# Side-chain substitutions in a minibinder against pyridoxamine 5'-phosphate oxidase

The binder covered a surface of pyridoxamine 5'-phosphate oxidase formed largely by loops and neighbouring helices, where exposed leucine and phenylalanine side chains lay among charged residues. All structures and binding effects described here came from calculation, not experiment.

Target sequence: MDTVQEAQLARLVFTNRWAALATVNDGKPLSSYVAYVADGEGALLVHISRLAKHTTHLLANPQGSLSISEVDTGDGDPQTLARVMLDGCVTLITRNTDAYQAARDQYVKVLPSALQRFSFADFLLFKFRIDEVKFVAGFGQSFTLSAETLWRVGAENRHSS

Starting sequence of the 63-residue minibinder: MTLEEFIKEYNQSAEYSSKLVKNVIENGRGINGEPPEEAIAKILKTFQESFEMLLERYIKSLQ

Folding the sequences together gives this model.
Amino acid sequence: MDTVQEAQLARLVFTNRWAALATVNDGKPLSSYVAYVADGEGALLVHISRLAKHTTHLLANPQGSLSISEVDTGDGDPQTLARVMLDGCVTLITRNTDAYQAARDQYVKVLPSALQRFSFADFLLFKFRIDEVKFVAGFGQSFTLSAETLWRVGAENRHSS
Amino acid sequence: MTLEEFIKEYNQSAEYSSKLVKNVIENGRGINGEPPEEAIAKILKTFQESFEMLLERYIKSLQ
């Protein structure tokens, strides 16, 4: 993976806040969309309602996959769009703890519009730990990467704008 | 926490719960496929829990 591809991966994961989420219950998959925020310590934060089916799935089976893709503008072949699949597991961050407060503060810093939902009792805060990264940089250019590689790439390509 | 902030948060929680109930009625079922009466009961319980959380924060702020 070259430096241009590393920058592309970093932009895809760390400048976006919206991902497709795949969850499984009783052998049946569900796809949905969630906001996510990097926690700065090697995980992603997801803040979702326990009334939603994807949350019910994650409480029963913590395995999930997050997918982020470049936007299809209708110009050209979508098979050339860069995309990433993040396979991993969630853990619930317990309310009324220092860990919860720190994660909430980081989440709201990146997504201020979420502040109100932290006052809703049905919204749970999860830490999504990445086990494996599948990055497709374009047509015929795919990589299987570790979570450590993703975080290194993110740190080396951070932009403050 | 001021009383005005308390009332604002209460109204936001009530508005959210009202939207959830409206969606259940319009769809004729809960988001997980459950009967509408069961889904509405869960929404009301969640609203009660949100109020309890808000009330606890307000009372602690009056110290």
């Amino acid at each position: 993976m070259d430096t241009v591809q590393e920058a592309q991966l970093a932009r895809l994961v760390f400048t976006n806040r919206w991902a497709a989420l795949a969850t499984v219950n009783d052998g049946k998959p569900l796809s949905s969309y969630v906001a996510y925020v990097a926690d700065g310590e090697g995980a992603l934060l997801v803040h979702i309602s326990r009334l939603a089916k994807h949350t019910t799935h994650l409480l029963a089976n913590p395995q999930g996959s997050l997918s982020i893709s470049e936007v299809d503008t209708g110009d050209g072949d979508p098979q050339t769009l860069a995309r990433v699949m993040l396979d991993g597991c969630v853990t619930l961050i317990t309310r009324n703890t220092d860990a919860y407060q720190a994660a909430r503060d980081q989440y709201v810093k990146v997504l201020p519009s979420a502040l109100q939902r932290f006052s809703f009792a049905d919204f749970l805060l999860f830490k999504f730990r990445i086990d494996e990264v599948k990055f497709v940089a374009g047509f015929g250019q795919s990589f299987t990467l570790s979570a450590e590689t993703l975080w290194r790439v993110g740190a080396e390509n951070r932009h403050s704008s | 926490m001021t009383l005005e902030e308390f009332i604002k948060e209460y109204n936001q929680s009530a508005e959210y719960s009202s939207k959830l109930v409206k969606n259940v009625i319009e769809n004729g079922r809960g988001i997980n496929g459950e009967p509408p009466e069961e889904a509405i009961a869960k929404i009301l319980k969640t609203f009660q829990e949100s109020f309890e959380m808000l009330l606890e924060r307000y009372i602690k702020s009056l110290q």

The binder's first helix lay against target Gln116, Phe120, Asp122 and Phe123, its loop reached Lys53, and its second helix met Arg50, Arg95, Ala121 and Asp122. Each design was made from, and compared with, the best one so far, termed the reference. Substitutions always refer to the binder.

## Ser50Met

Ser50, in the second helix, hydrogen-bonded to the backbone of target Ala121. With methionine there, the design underperformed severely in silico. No reliable complex was modelled, probably because a long side chain without a hydroxyl suited this close backbone approach poorly.

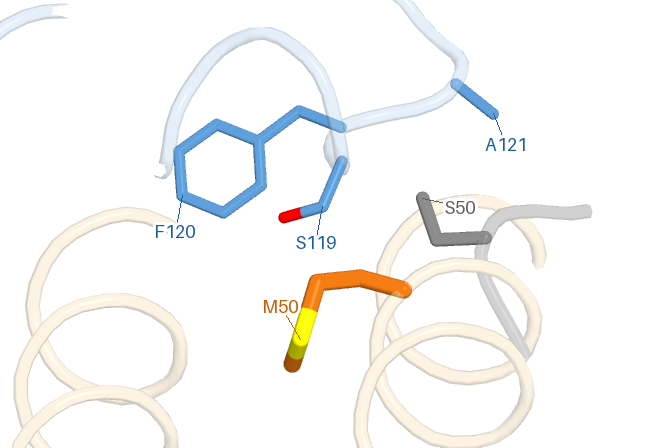
Ser50Met beside target Ser119, Phe120 and Ala121, with the old side chain gray, the new one orange and target residues blue. Each close-up shows one of several predicted models, with close polar atoms joined by dashes; the description keeps to bonds found in a majority of the models.

## Met53Glu

Further along that helix, Met53 rested against target Arg95 and Ala121. Glutamate was predicted to be highly damaging, and the binder's placement became uncertain. Despite the nearby arginine, a charge may have been costly where methionine had supplied nonpolar contact.

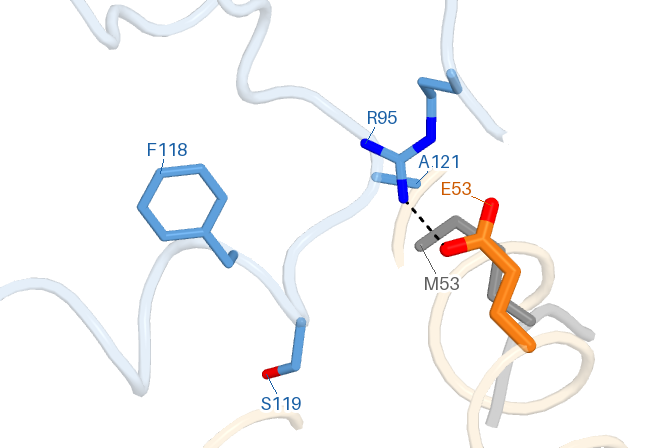
Met53Glu with target Arg95, Phe118, Ser119 and Ala121.

## Ser50Thr

Threonine next replaced Ser50, the hydrogen-bond partner of target Ala121. The substitution was predicted to be tolerated, with essentially no change, and was not adopted. Thr50 kept the bond and added contact with target Phe120, suggesting that a small hydroxyl-bearing residue sufficed.

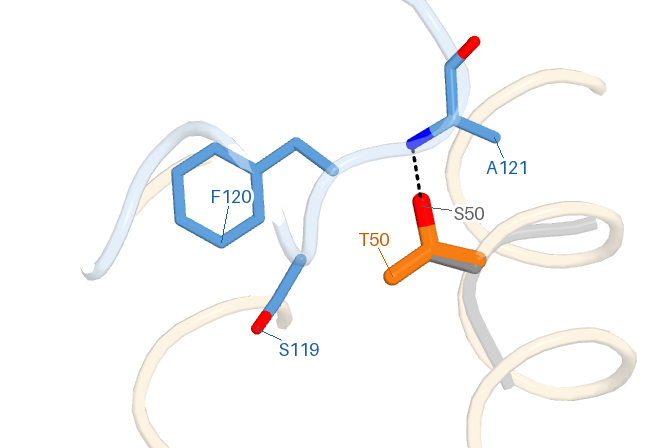
Ser50Thr with target Ser119, Phe120 and Ala121.

## Glu9Gln and Ile43Gln

Glu9, in the first helix, grazed target Ser119, while Ile43, in the second, grazed Leu51. Converting both to glutamine gave a design that underperformed in silico. The same faint contacts persisted, leaving the loss unexplained.

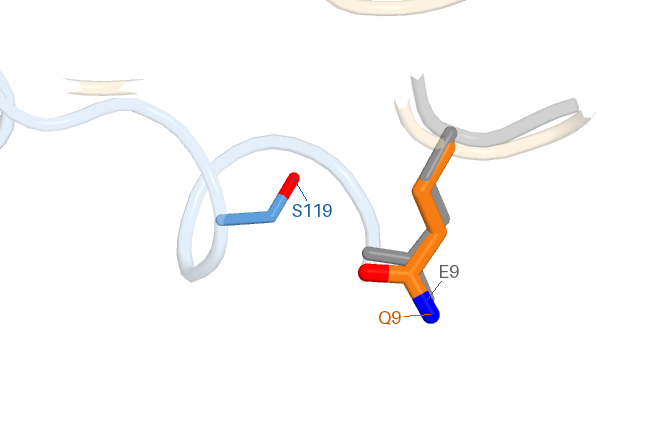
Glu9Gln near target Ser119.

## Glu9Asp and Ser50Ile

This design shortened Glu9, at the edge of target Ser119, and replaced Ser50, bonded to Ala121, with isoleucine. The pair was predicted to be very damaging, and no dependable binding mode emerged. Isoleucine branches like threonine but lacks its hydroxyl, a plausible cause, although Asp9 may have contributed.

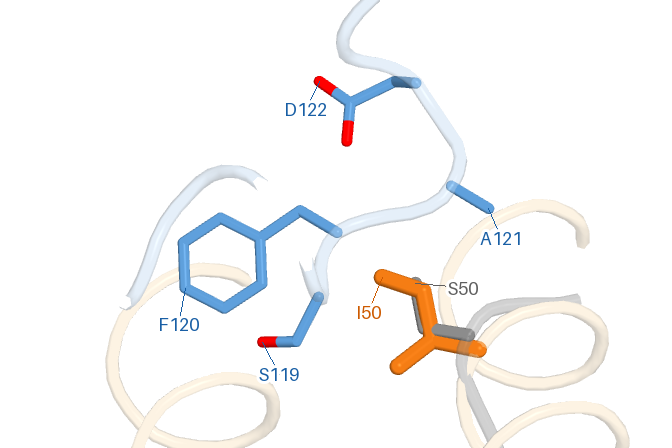
Ser50Ile overlaid on the earlier design's pose, with target Ser119, Phe120, Ala121 and Asp122.

## Asn32Leu and Thr46Val

Loop residue Asn32 touched target Lys53 and hydrogen-bonded to its backbone, while Thr46, in the second helix, lay against Asp122. With leucine and valine in their places, the design outperformed the reference in silico and succeeded it. Leu32 gave up the bond but contacted Lys53 and Thr56, and Val46 reached Leu51 as well as Asp122. Added nonpolar contact probably helped, though this design alone could not apportion the gain.

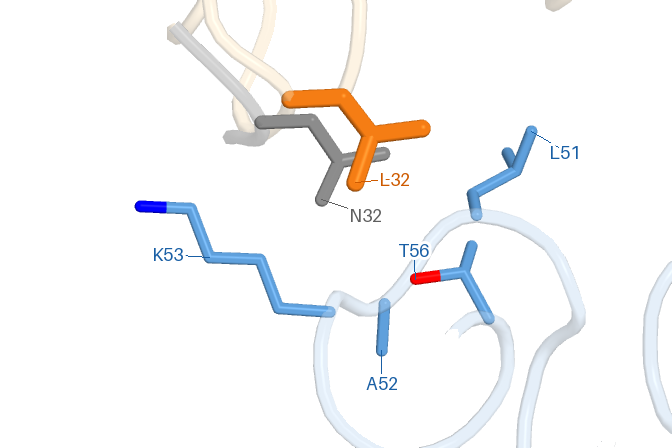
Asn32Leu with target Leu51, Ala52, Lys53 and Thr56.

## Leu20Phe

Leu20, in the first helix, only brushed target Leu51. Enlarging it to phenylalanine was predicted to be damaging. The ring made fuller contact with Leu51, so contacts did not explain the result; its bulk may have disturbed the binder's own packing.

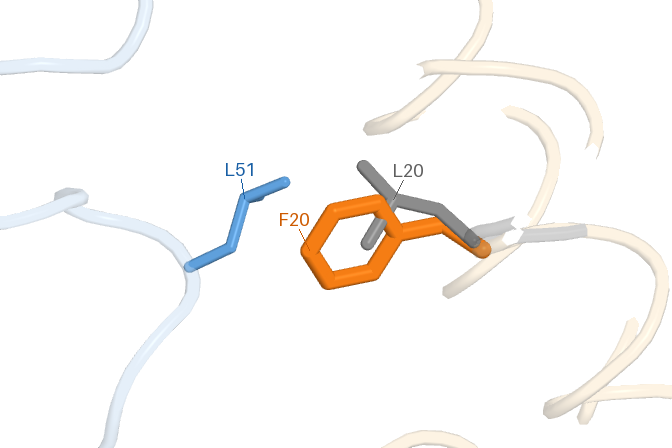
Leu20Phe beside target Leu51.

## Ser13Met and Tyr16Phe

In the first helix, Ser13 touched target Phe120, while Tyr16 lay against Phe120, Asp122 and Phe123 and hydrogen-bonded to Asp122. The design carrying Met13 and Phe16 underperformed greatly in silico, with no trustworthy placement. Loss of the tyrosine hydroxyl, crowding by methionine, or both could have been responsible.

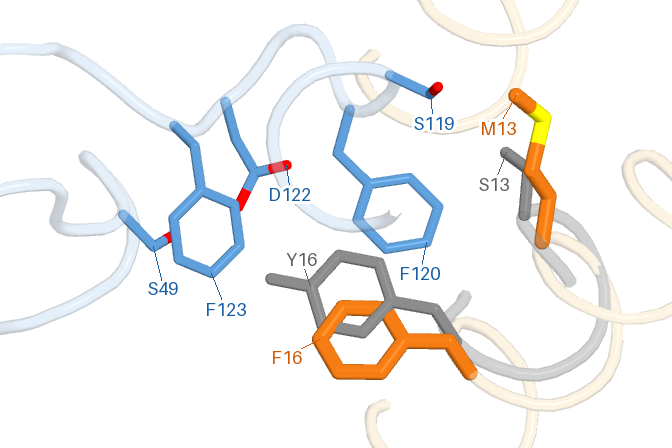
Tyr16Phe and Ser13Met with target Ser49, Ser119, Phe120, Asp122 and Phe123.

## Lys42Val and Ser50Ile

Lys42, in the second helix, had no consistent target partner, whereas Ser50 bonded to target Ala121. Valine and isoleucine at these positions were together predicted to be severely damaging, leaving the complex poorly defined. Ile50 had now accompanied two such losses with different partners, making it the likelier cause.

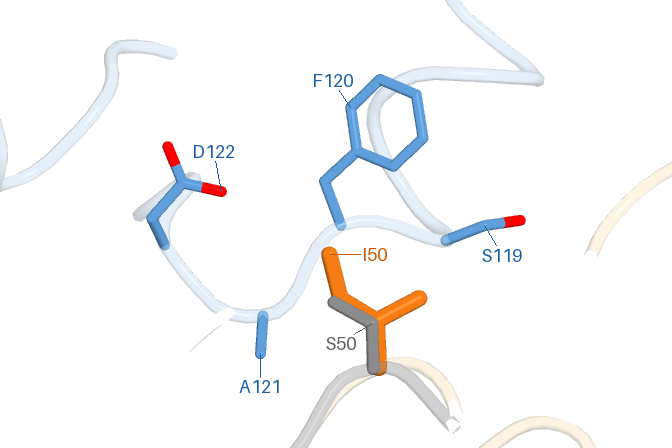
Ser50Ile superimposed on the earlier design's pose, with target Ser119, Phe120, Ala121 and Asp122.

## Met53Asn

In the current reference, Met53 contacted target Arg95, Ser119 and Ala121. The asparagine design underperformed in silico. Asn53 merely skimmed Arg95 and Ala121, apparently too short and polar to fill the same space.

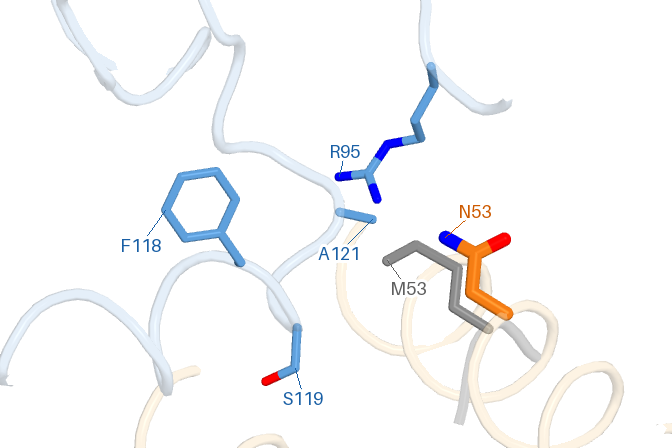
Met53Asn with target Arg95, Phe118, Ser119 and Ala121.

## Glu9Arg and Tyr16Ile

Glu9 now hydrogen-bonded to target Ser119, and Tyr16 still bonded to Asp122 beside Phe120 and Phe123. A large penalty was predicted when they became arginine and isoleucine, and no credible complex formed in the model. Losing both ring and hydroxyl at position 16 could account for this, but the charge reversal at position 9 could not be excluded.

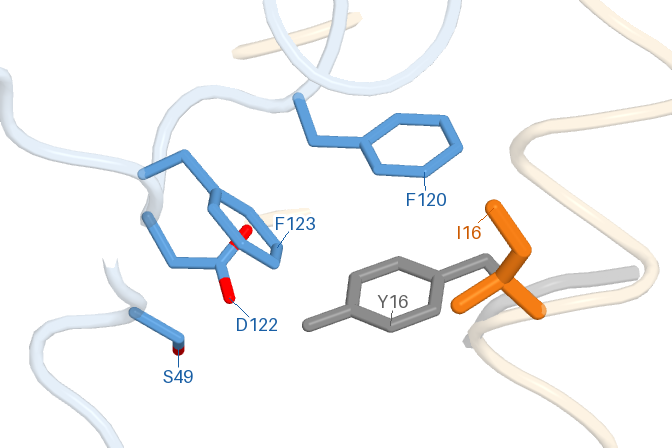
Tyr16Ile laid onto the earlier design's pose, with target Ser49, Phe120, Asp122 and Phe123.

## Leu20Phe and Leu32Met

Leu20, marginally touching target Leu51, again became phenylalanine, while Leu32, against Lys53 and Thr56, became methionine. This design underperformed by a wide margin in silico. Phe20 contacted Leu51 and Met32 kept leucine's partners, so no lost contact explained it. The drop exceeded that of Leu20Phe alone, suggesting an extra cost from methionine in this combination.

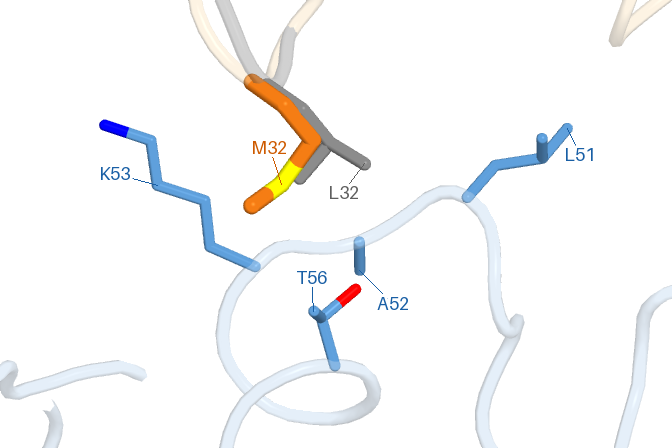
Leu32Met with target Leu51, Ala52, Lys53 and Thr56.

## Met53Leu

Leucine offered a branched, nonpolar replacement for Met53, which spanned target Arg95, Ser119 and Ala121. It was predicted to be damaging. Leu53 retained only Ala121, implying that methionine's reach and flexibility mattered beyond its hydrophobicity.

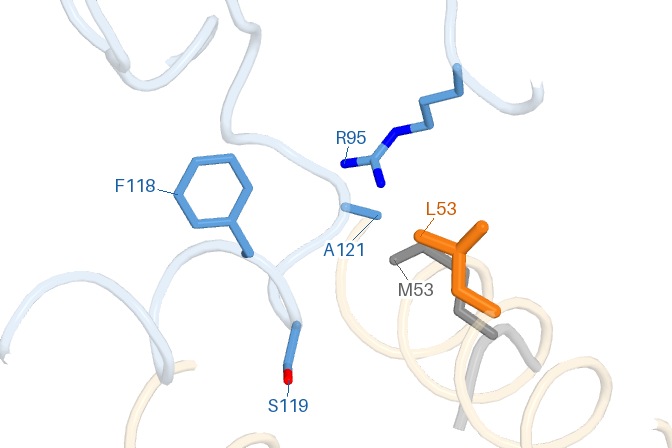
Met53Leu with target Arg95, Phe118, Ser119 and Ala121.

## Leu32Asn

Leu32, lying against target Lys53 and Thr56, was returned to asparagine while Val46 remained. The reversion was predicted to be tolerated, performing about as well as the reference, which kept its leucine. Asn32 touched Lys53 and hydrogen-bonded to the backbones of Leu51 and Lys53, apparently offsetting the lost packing. This pointed to Thr46Val as the main source of the earlier gain.

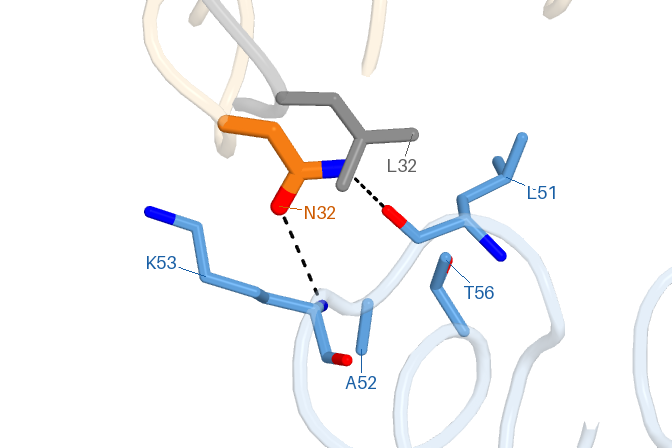
Leu32Asn with target Leu51, Ala52, Lys53 and Thr56.

## Ile31Ala and Ser50Tyr

Loop residue Ile31 made glancing contact with target Leu51 and Lys53, and Ser50 bonded to Ala121. Changed to alanine and tyrosine respectively, they yielded a design that underperformed badly in silico and had no well-defined position. Tyrosine's hydroxyl probably sat too far out to replace serine's, although the effect of Ala31 was not isolated.

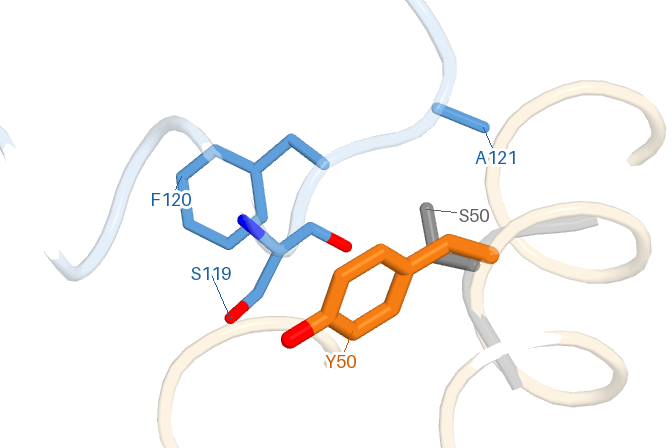
Ser50Tyr placed on the earlier design's pose, with target Ser119, Phe120 and Ala121.

## Ile31Pro

Proline alone was then substituted for Ile31, at the fringe of target Leu51 and Lys53. The change was predicted to be advantageous, and this design became the reference. Pro31 settled against Leu51, and neighbouring Leu32 gained contact with target Leu51 and Ala52. Proline restricts backbone rotation and may have held the loop in a better-fitting shape.

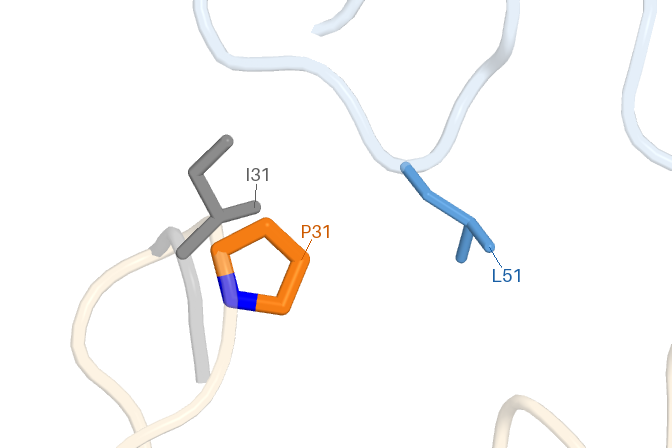
Ile31Pro beside target Leu51.

## Gln12Leu and Tyr16Phe

Gln12, in the first helix, touched and hydrogen-bonded to target Gln116, while Tyr16 bonded to Asp122. Replacing them with leucine and phenylalanine was predicted to be strongly damaging, and the binding mode became unreliable. Neither new side chain could form those bonds. Every design lacking Tyr16 had fared similarly, implicating its hydroxyl, although it was never changed alone.

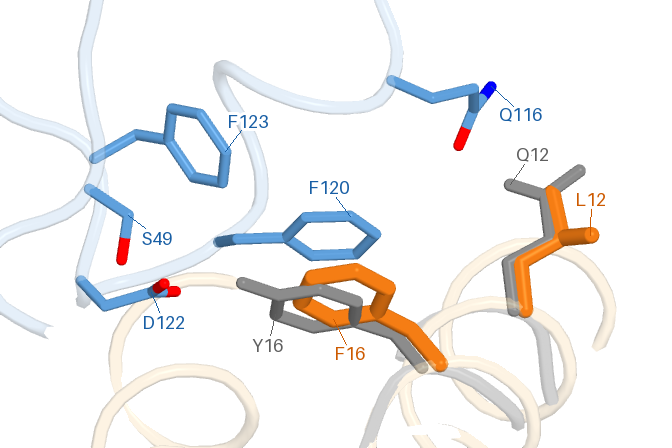
Tyr16Phe and Gln12Leu with target Ser49, Gln116, Phe120, Asp122 and Phe123.

## The resulting design

The best design carried Ile31Pro, Asn32Leu and Thr46Val. It far outperformed the starting design in silico, and its interface was modelled with confidence.

Final sequence: MTLEEFIKEYNQSAEYSSKLVKNVIENGRGPLGEPPEEAIAKILKVFQESFEMLLERYIKSLQ

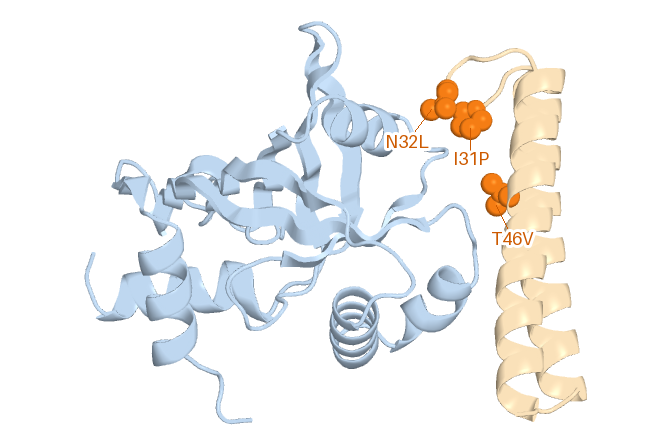
The final complex, with the target pale blue, the binder pale orange and side chains that differ from the start as orange spheres.

## What the target asked of a binder

The predictions favored polar anchors around the target's Phe120–Phe123 segment: a small hydroxyl-bearing residue, serine or threonine, at binder position 50 for the Ala121 backbone, and probably tyrosine at 16 for Asp122 and the flanking rings. Position 53 suited the long, flexible methionine over leucine, asparagine and especially glutamate. Binder Gln12 against Gln116, Ser13 against Phe120 and the Glu49 salt bridge to Arg50 persisted, though none was tested individually.

Around target Leu51, the predictions favored compact nonpolar residues, with valine at binder position 46 and proline at 31, while position 32 accepted leucine or asparagine before proline was introduced. They argued against phenylalanine at 20, particularly with methionine at 32, against bulky or nonpolar residues at 50, and against giving up the hydroxyl of Tyr16.